# Mutational analysis of a nanobody designed against a Methylocaldum PqqD family chaperone

The target was an HPr-rel-A system PqqD family peptide chaperone from an unclassified Methylocaldum. The site comprised an exposed strand edge, its neighbouring strand and an adjacent helix, approached by a 125-residue nanobody. All structures were computed, and each binding outcome was inferred from the modelled interface rather than measured.

Target sequence: MTLRVVTLCSAARLKISPLWQDECVVFDAASCNTYAVPKLSAQILEMLQAEKELKTSTILAGINAKGDLDEQELIRVLDITLEEFQRLGLIEIIAS

Starting nanobody: QVQLVESGGGSVQAGGSLRLSCAASGRTSSIFLMAWFRQAPGKERENVAVIRLLTGGTYYAESVKGRFTISRDNAKNTVYLQMNSLKPEDTAVYYCAASTSLILDLDNLGNMDYWGQGTQVTVSS

In silico complex, binder last:
Amino acid sequence: MTLRVVTLCSAARLKISPLWQDECVVFDAASCNTYAVPKLSAQILEMLQAEKELKTSTILAGINAKGDLDEQELIRVLDITLEEFQRLGLIEIIAS
Amino acid sequence: QVQLVESGGGSVQAGGSLRLSCAASGRTSSIFLMAWFRQAPGKERENVAVIRLLTGGTYYAESVKGRFTISRDNAKNTVYLQMNSLKPEDTAVYYCAASTSLILDLDNLGNMDYWGQGTQVTVSS
Repeated sequence: MTLRVVTLCSAARLKISPLWQDECVVFDAASCNTYAVPKLSAQILEMLQAEKELKTSTILAGINAKGDLDEQELIRVLDITLEEFQRLGLIEIIAS
Repeated sequence: QVQLVESGGGSVQAGGSLRLSCAASGRTSSIFLMAWFRQAPGKERENVAVIRLLTGGTYYAESVKGRFTISRDNAKNTVYLQMNSLKPEDTAVYYCAASTSLILDLDNLGNMDYWGQGTQVTVSS
């Protein structure tokens, strides 16, 4: 896992709502786009809404609270999720 | 570097059932979403169903809810579409699609990375 600093984009205005099963809906008011994401991905955004800026190690620790997933798979999912959130303009990834 | 091959299409009378299969090959470990789309003559291609390969979470178009079921067999890298209570308006070419994204863009479901060649489903009244 690459250790980086992650922040919500300044333009992102997100509304996160539960959806069916282990899914959440994310509405980005800045783009008017709506996404369905796994609950884990929504937790990452919620953590960033609360703290504004987090290290990837802190995010990993937060989403691995129960230890239900294999750590290597969780790291892989986290890295992909952050890359995708960045591509969609929801977060920025800053080298630290 | 993912190939998708659909099978199971055919002709059936209204009220009948069909089961479509989509086998994925290649770098399938990069795939997180698989989906079925359909395109009827003279209409735009539309999403029918989506499944998350990691969790099994599913999404359905309103027009097929309660009649169609998407399912997966990860050991075979295959997804299925069980189509019950078929109607003439279900007649279309059905396409399998796959995505490397964990995020489903609900405003652009057709933004998939890989597409199959399609299989014809014809429902006669």

Numbering ran sequentially along each chain, without an antibody scheme, and all mutations were in the binder. In the starting model, CDR3 residues Leu104 and Leu106 paired with the backbone of target Ala36 and Thr34, while Ile103 lay between that strand and the helix. CDR2 residue Arg52 formed a salt bridge with target Glu23, and CDR1 touched the helix. Each mutant was compared with the parent sequence, meaning the best design at that point.

## 1. Phe32Leu, Ile103Glu, Asp105Asn

Following Phe32Leu, Ile103Glu and Asp105Asn, the complex showed impaired predicted binding. Ile103 had contacted target Tyr35, Val37, Glu84, Phe85 and Leu88. Glutamate kept only the Tyr35 and Leu88 packing and, despite a salt bridge to target Arg87, sat near the like-charged Glu84. Leu32 lost target Arg76, while Asn105 stayed against target Tyr35. Charge in a largely hydrophobic pocket was a plausible cause, though not isolated.

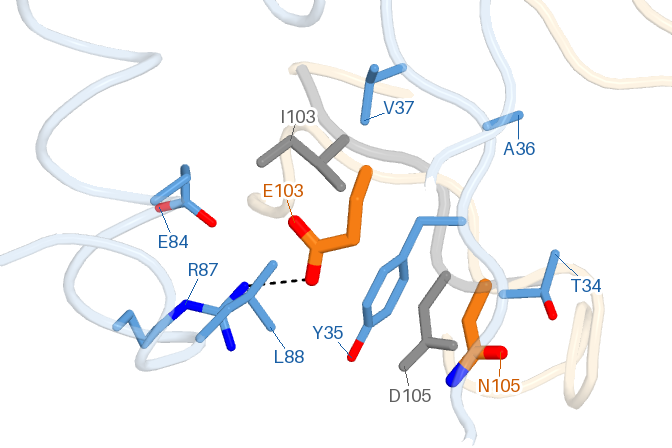
Ile103Glu and Asp105Asn near target Tyr35, Glu84 and Arg87, with old side chains gray, new ones orange and target residues blue. In every panel, a dashed line is a polar contact in that particular model; the description keeps to bonds found in a majority of the models.

## 2. Ser29Tyr

For the Ser29Tyr mutant, binding was predicted to persist unchanged. This CDR1 position hydrogen-bonded to target Arg76 through its backbone in both models, and the ring added no contact. The parent sequence was retained.

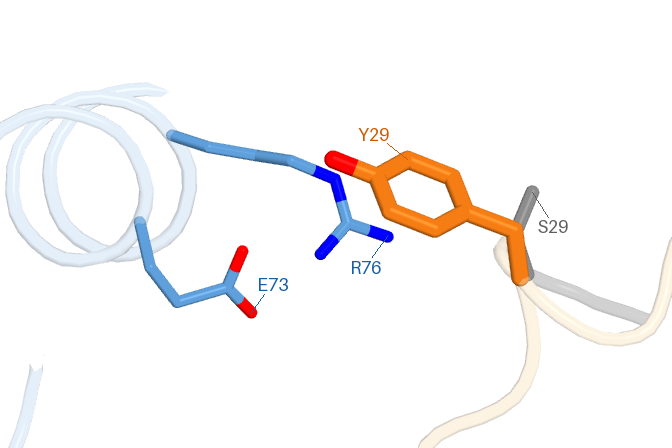
Ser29Tyr beside target Glu73 and Arg76.

## 3. Thr58Ser

Thr58Ser left the computed stability of the complex about the same. Either residue at this CDR2 position only grazed target Trp20. Neighbouring binder Tyr59 stopped packing against target Glu23 without evident cost, and the mutation was not kept.

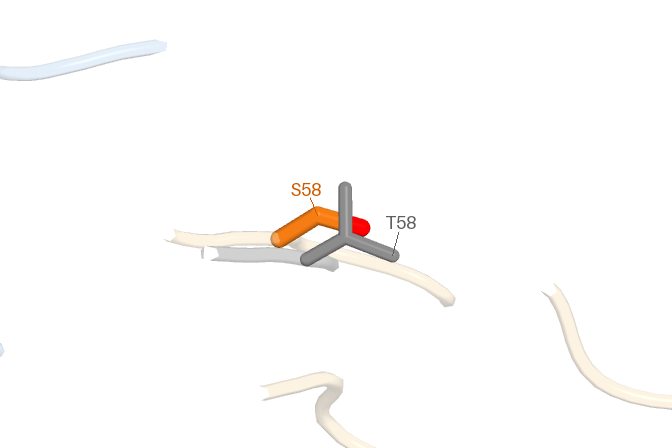
Thr58Ser, with no target residue close enough to be drawn.

## 4. Phe32Tyr, Leu104Ala, Asp105Glu

With Phe32Tyr, Leu104Ala and Asp105Glu, the modelled complex seemed far more loosely bound. In the parent sequence, Phe32 rested on target Arg76 and Ile80, Leu104 on target Ala36, and Asp105 on target Tyr35. The mutant could not be placed reliably, so its contacts were unknown and no single mutation could be blamed.

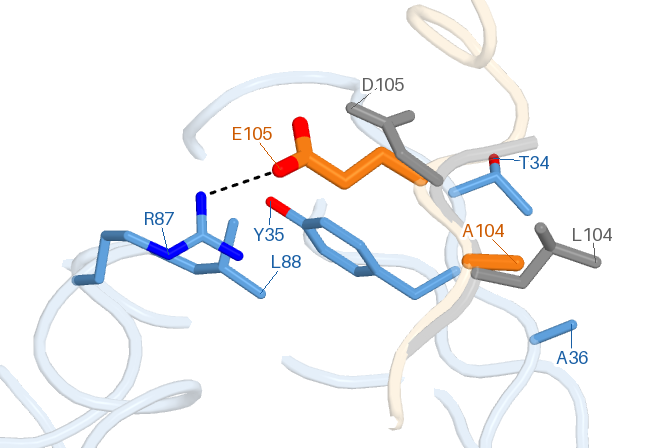
Leu104Ala and Asp105Glu with target Thr34, Tyr35 and Ala36.

## 5. Thr58Phe

Predicted binding stayed put with Thr58Phe. Like threonine, the larger ring made only marginal contact with target Trp20. Binder Tyr59 lost its hydrogen bond and packing with target Glu23, suggesting that these contributed little. The parent sequence was unchanged.

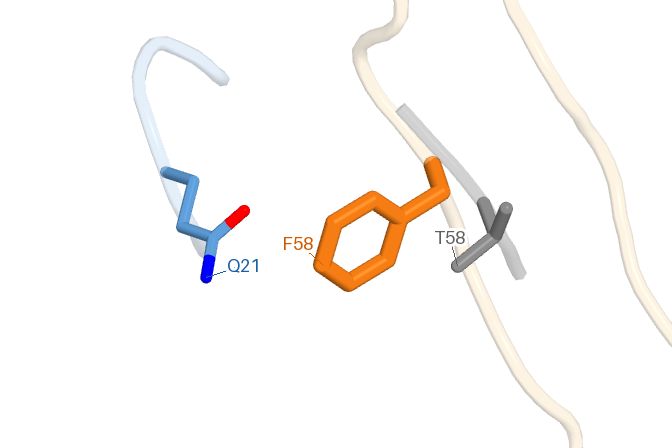
Thr58Phe near target Gln21.

## 6. Phe32Asn, Leu54Ile, Leu102Pro

Following Phe32Asn, Leu54Ile and Leu102Pro, the complex showed weaker computed binding. Asn32 gave up the phenylalanine's contacts with the target helix. Pro102 still touched target Ile80 but lost Val77 and the backbone hydrogen bond to Glu84, consistent with proline lacking an amide hydrogen. CDR2 position 54 remained peripheral. A poorer hold on the helix probably explained the combined result.

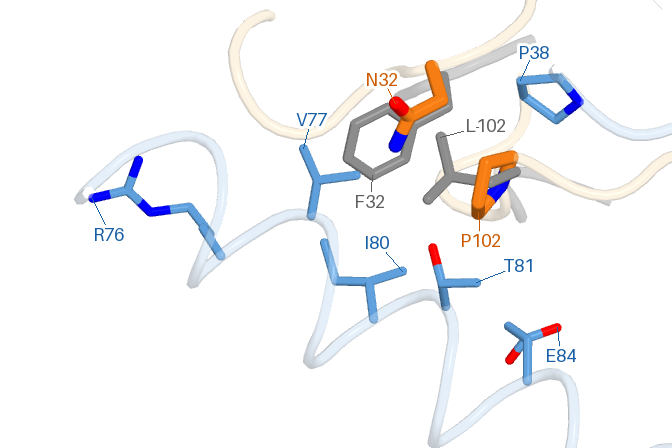
Leu102Pro and Phe32Asn with target Arg76, Val77, Ile80 and Glu84.

## 7. Gly57Asn, Asp105Asn, Asp107Asn

For the Gly57Asn, Asp105Asn and Asp107Asn mutant, binding was predicted to improve. Gly57 in CDR2 had made no stable contact, whereas asparagine packed against target Gln21 and Glu23, hydrogen-bonding to Glu23 and the Gln21 backbone. Asn105 still lay on target Tyr35, and Asn107 kept the bond to the target Thr34 backbone. The new contacts may have helped, as may the removal of two negative charges. This mutant became the parent sequence.

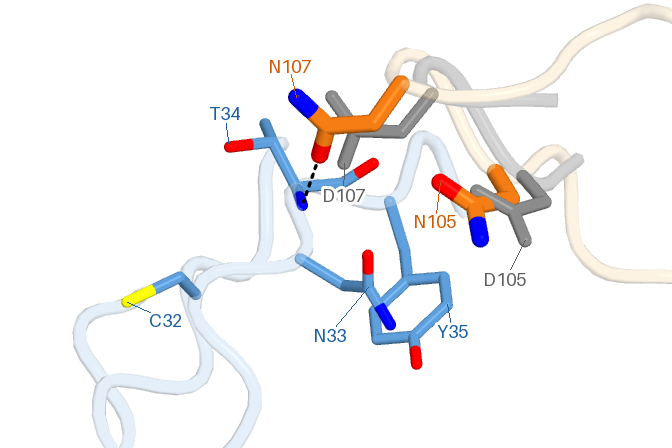
Asp107Asn and Asp105Asn beside target Asn33, Thr34 and Tyr35.

## 8. Leu33Arg, Arg52Asn, Asn57Tyr

Together, Leu33Arg, Arg52Asn and Asn57Tyr destabilized the modelled complex. Arg52 had engaged target Glu23, Pro38 and the Ala36 backbone, but asparagine offered only a hydrogen bond to Glu23. Arg33, at a previously unengaged CDR1 position, took over the salt bridge and backbone bond. Tyr57 exchanged the asparagine's hydrogen bonds for packing that reached target Leu19 and Trp20, and binder Leu104 lost its packing on target Ala36. The relocated arginine may have been an incomplete substitute.

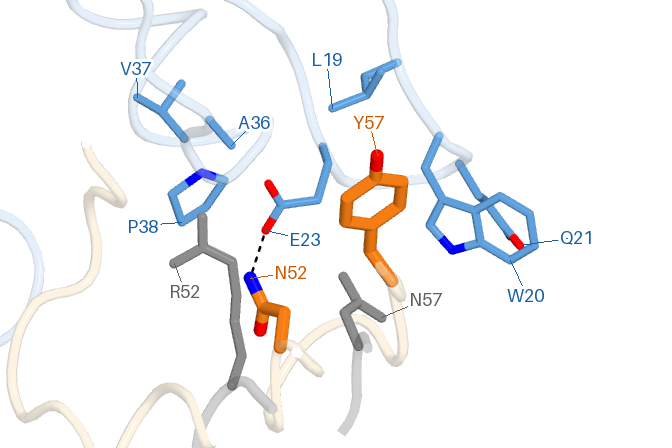
Arg52Asn and Asn57Tyr with target Leu19, Trp20, Glu23 and Pro38.

## 9. Leu102Ile

With Leu102Ile, the predicted complex seemed just as tightly bound. This CDR3 residue preserved its backbone hydrogen bond to target Glu84 and added packing on Thr81 of the same helix. The extra contact brought no clear benefit, and leucine was retained.

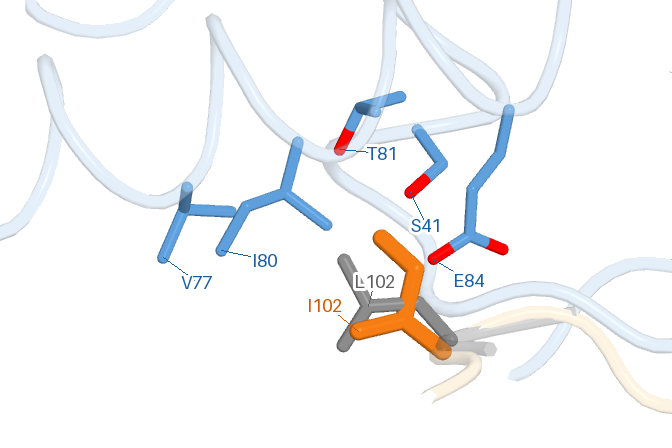
Leu102Ile near target Ile80, Thr81 and Glu84.

## 10. Asn57Phe

Computed binding went up with Asn57Phe. The ring gave up the asparagine's hydrogen bonds but kept its packing on target Gln21 and Glu23 and extended over Leu19 and Trp20. Binder Thr58 also gained a backbone hydrogen bond to target Trp20. Covering this hydrophobic patch apparently outweighed the lost polar contacts, and Phe57 entered the parent sequence.

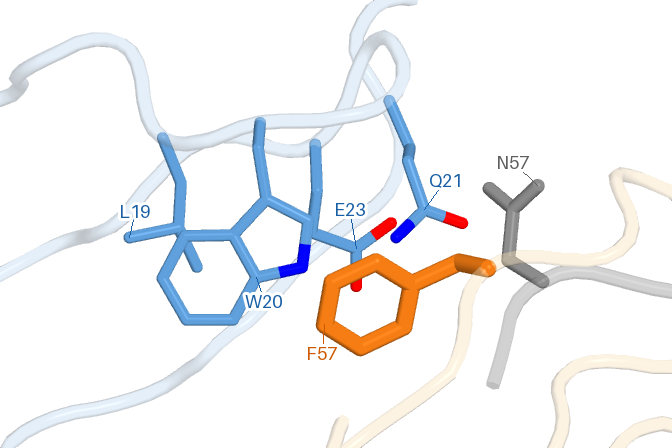
Asn57Phe with target Leu19, Trp20, Gln21 and Glu23.

## 11. Phe57Asn, Asn107Asp, Gly110Asp

Following Phe57Asn, Asn107Asp and Gly110Asp, predicted binding was impaired. Asn57 recovered its hydrogen bonds but left target Leu19 and Trp20, and binder Thr58 lost its bond to that tryptophan. Asp107 still bonded to target Thr34, while CDR3 position 110 had no lasting contact in either form. The decline matched a reversal of mutant 10, although the added charges could have contributed.

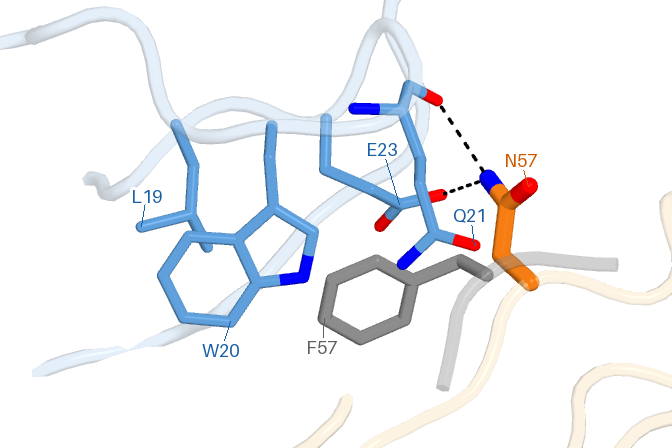
Phe57Asn with target Leu19, Trp20, Gln21 and Glu23.

## 12. Leu104Met

For the Leu104Met mutant, binding was expected to remain about the same. Methionine reproduced both the backbone pairing and the packing with target Ala36, suggesting that either long hydrophobic side chain suited this strand edge. Leu104 stayed in the parent sequence.

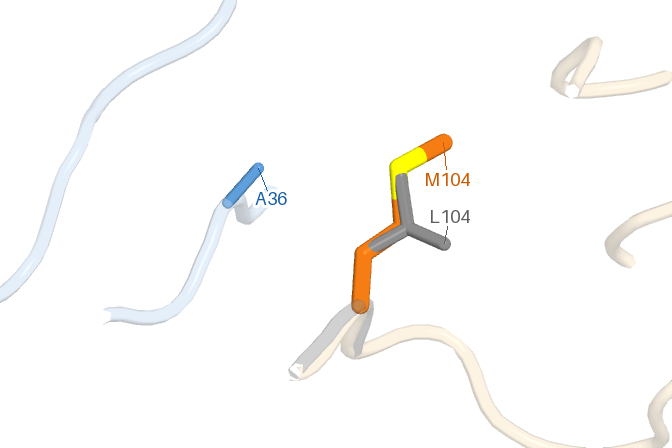
Leu104Met beside target Ala36.

## 13. Thr100Tyr, Leu104Ile, Asn107Trp

The combination of Thr100Tyr, Leu104Ile and Asn107Trp strongly destabilized the predicted complex. Ile104 kept its backbone pairing with target Ala36 but no longer packed against it. Trp107 lay against target Asn33 and Thr34 without the former hydrogen bond, and position 100 still only brushed target Glu84. Branching at 104 and bulk at 107 may have fitted the strand poorly, but their effects were not separated.

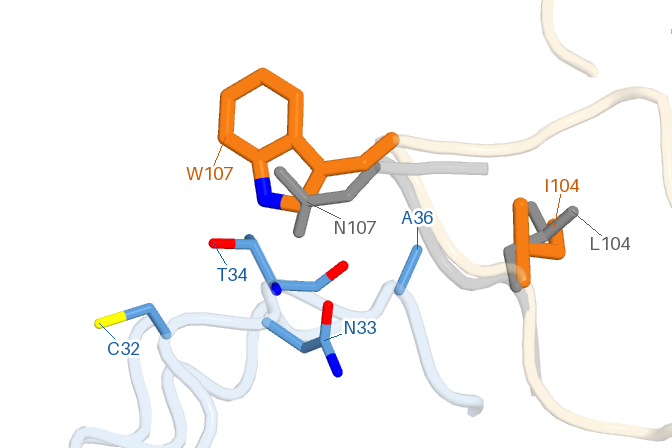
Asn107Trp and Leu104Ile with target Asn33, Thr34 and Ala36.

## 14. Arg52Phe, Ile103Arg, Leu106Ile

With Arg52Phe, Ile103Arg and Leu106Ile, the computed complex seemed much more loosely bound. No reliable binding geometry emerged. Judging from the parent model, Phe52 could not have kept the salt bridge to target Glu23, and Arg103 would have brought charge into the hydrophobic pocket. Ile106 might also have disturbed the leucine's packing on target Thr34, Tyr35 and Ala36.

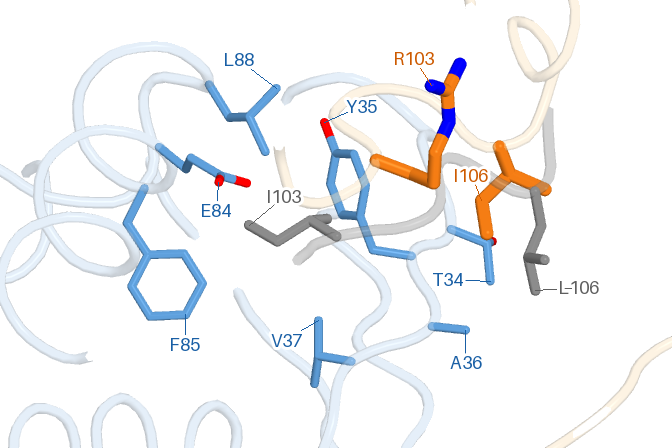
Ile103Arg and Leu106Ile laid onto the parent pose, with target Thr34, Tyr35, Phe85 and Leu88.

## 15. Arg52Lys, Phe57His, Ile103Lys

Predicted binding went down sharply with Arg52Lys, Phe57His and Ile103Lys. The binder's position was again uncertain, so any explanation rested on the parent contacts. Lys52 retained the charge but lacked arginine's hydrogen-bonding geometry for target Glu23 and Ala36. His57 offered a smaller, more polar ring to target Leu19 and Trp20, and Lys103 would have faced a mostly nonpolar pocket.

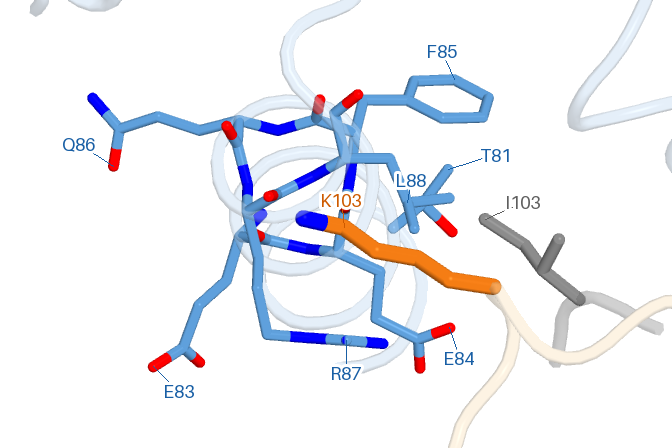
Ile103Lys laid onto the parent pose, with target Glu84, Phe85 and Leu88.

## 16. Phe32Tyr, Thr58Asp, Ile103Thr

Following Phe32Tyr, Thr58Asp and Ile103Thr, the complex showed essentially unchanged modelled binding. Thr103 kept target Tyr35 and Val37, lost Phe85 and Leu88, and hydrogen-bonded to Glu84, which lost its bond to binder Ser101. Tyr32 added a hydrogen bond to target Glu73. Asp58 bonded to target Gln21 but lacked the threonine's backbone bonds. Gains and losses may have balanced, and the parent sequence was kept.

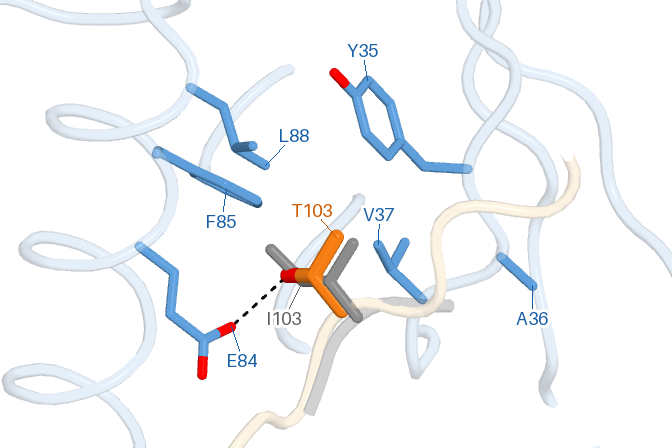
Ile103Thr among target Tyr35, Val37, Glu84, Phe85 and Leu88.

## 17. Leu54Glu, Leu102Ile, Asn107Asp

For the Leu54Glu, Leu102Ile and Asn107Asp mutant, computed binding improved. Ile102 added target Pro38 to its contacts with Ile80 and Glu84. Binder Gly56 and Thr58 gained hydrogen bonds to target Gln21, and the Ile103 backbone gained one to target Glu84. Position 54 still lacked a stable contact, and Asp107 preserved the bond to target Thr34. Because Leu102Ile alone had been neutral in an earlier parent sequence, the gain could not be assigned to it. All three mutations were carried forward.

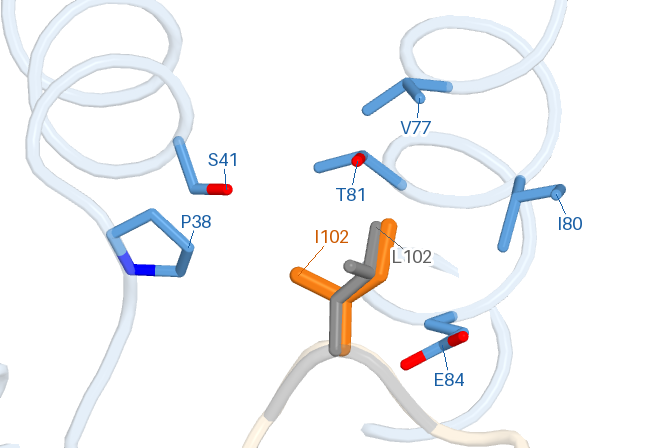
Leu102Ile with target Pro38, Ile80 and Glu84.

## 18. Phe57His, Thr58Tyr, Asn105Trp

Together, Phe57His, Thr58Tyr and Asn105Trp greatly destabilized the modelled complex. His57 made asparagine-like hydrogen bonds but lost target Leu19 and Trp20. Tyr58 packed on target Trp20 and Gln21, keeping only its backbone bond to the latter, while Trp105 added target Asn33 to its Tyr35 contact. Binder Gly56 lost target Gln21 and Ile102 lost target Pro38, although binder Tyr59 gained contacts. Losing Phe57 probably contributed, but these mixed changes did not fully explain so large a decline.

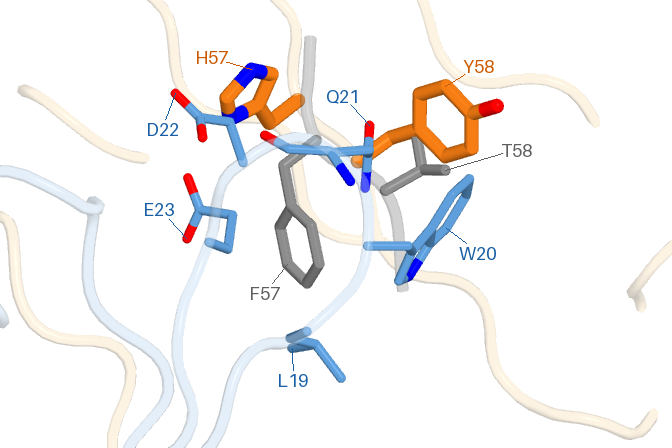
Phe57His and Thr58Tyr with target Leu19, Trp20, Gln21 and Glu23.

## Final design and target preferences

Mutant 17 was the best design, with far better predicted binding than the starting nanobody. Its net mutations were Leu54Glu, Gly57Phe, Leu102Ile and Asp105Asn.

Final sequence: QVQLVESGGGSVQAGGSLRLSCAASGRTSSIFLMAWFRQAPGKERENVAVIRLETGFTYYAESVKGRFTISRDNAKNTVYLQMNSLKPEDTAVYYCAASTSIILNLDNLGNMDYWGQGTQVTVSS

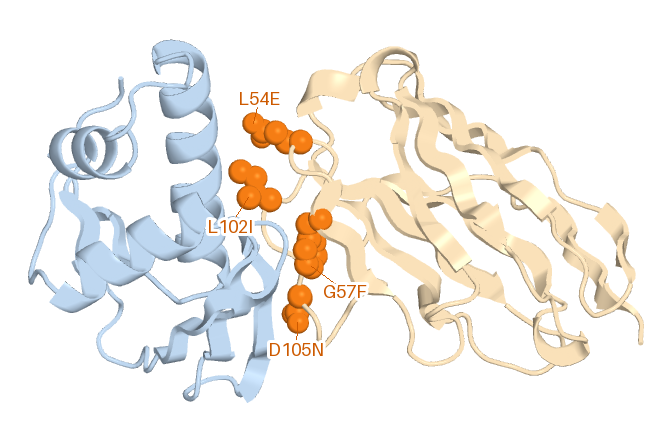
The final complex, with the target pale blue, the binder pale orange and side chains differing from the start as orange spheres.

The predictions favored a CDR3 paired with the target strand from Thr34 to Ala36, using leucine or methionine at binder position 104, leucine at 106, and aspartate or asparagine at 105 and 107. Ile103 filled the adjoining pocket, although threonine was tolerated in one combination. Leucine or isoleucine at 102 preserved a backbone bond to target Glu84, while Phe32 rested on the helix. In CDR2, the models favored Arg52 opposite target Glu23 and Phe57 over target Leu19 and Trp20, the latter being the only gain isolated by a single mutation. Binder positions 29 and 58 tolerated the single mutations tested.

The predictions disfavored asparagine in place of Phe57. They also disfavored mutants with charge at 103, proline at 102, histidine at 57, alanine or isoleucine at 104, tryptophan at 105 or 107, or a replacement for Arg52, although each of these was tested only alongside other mutations.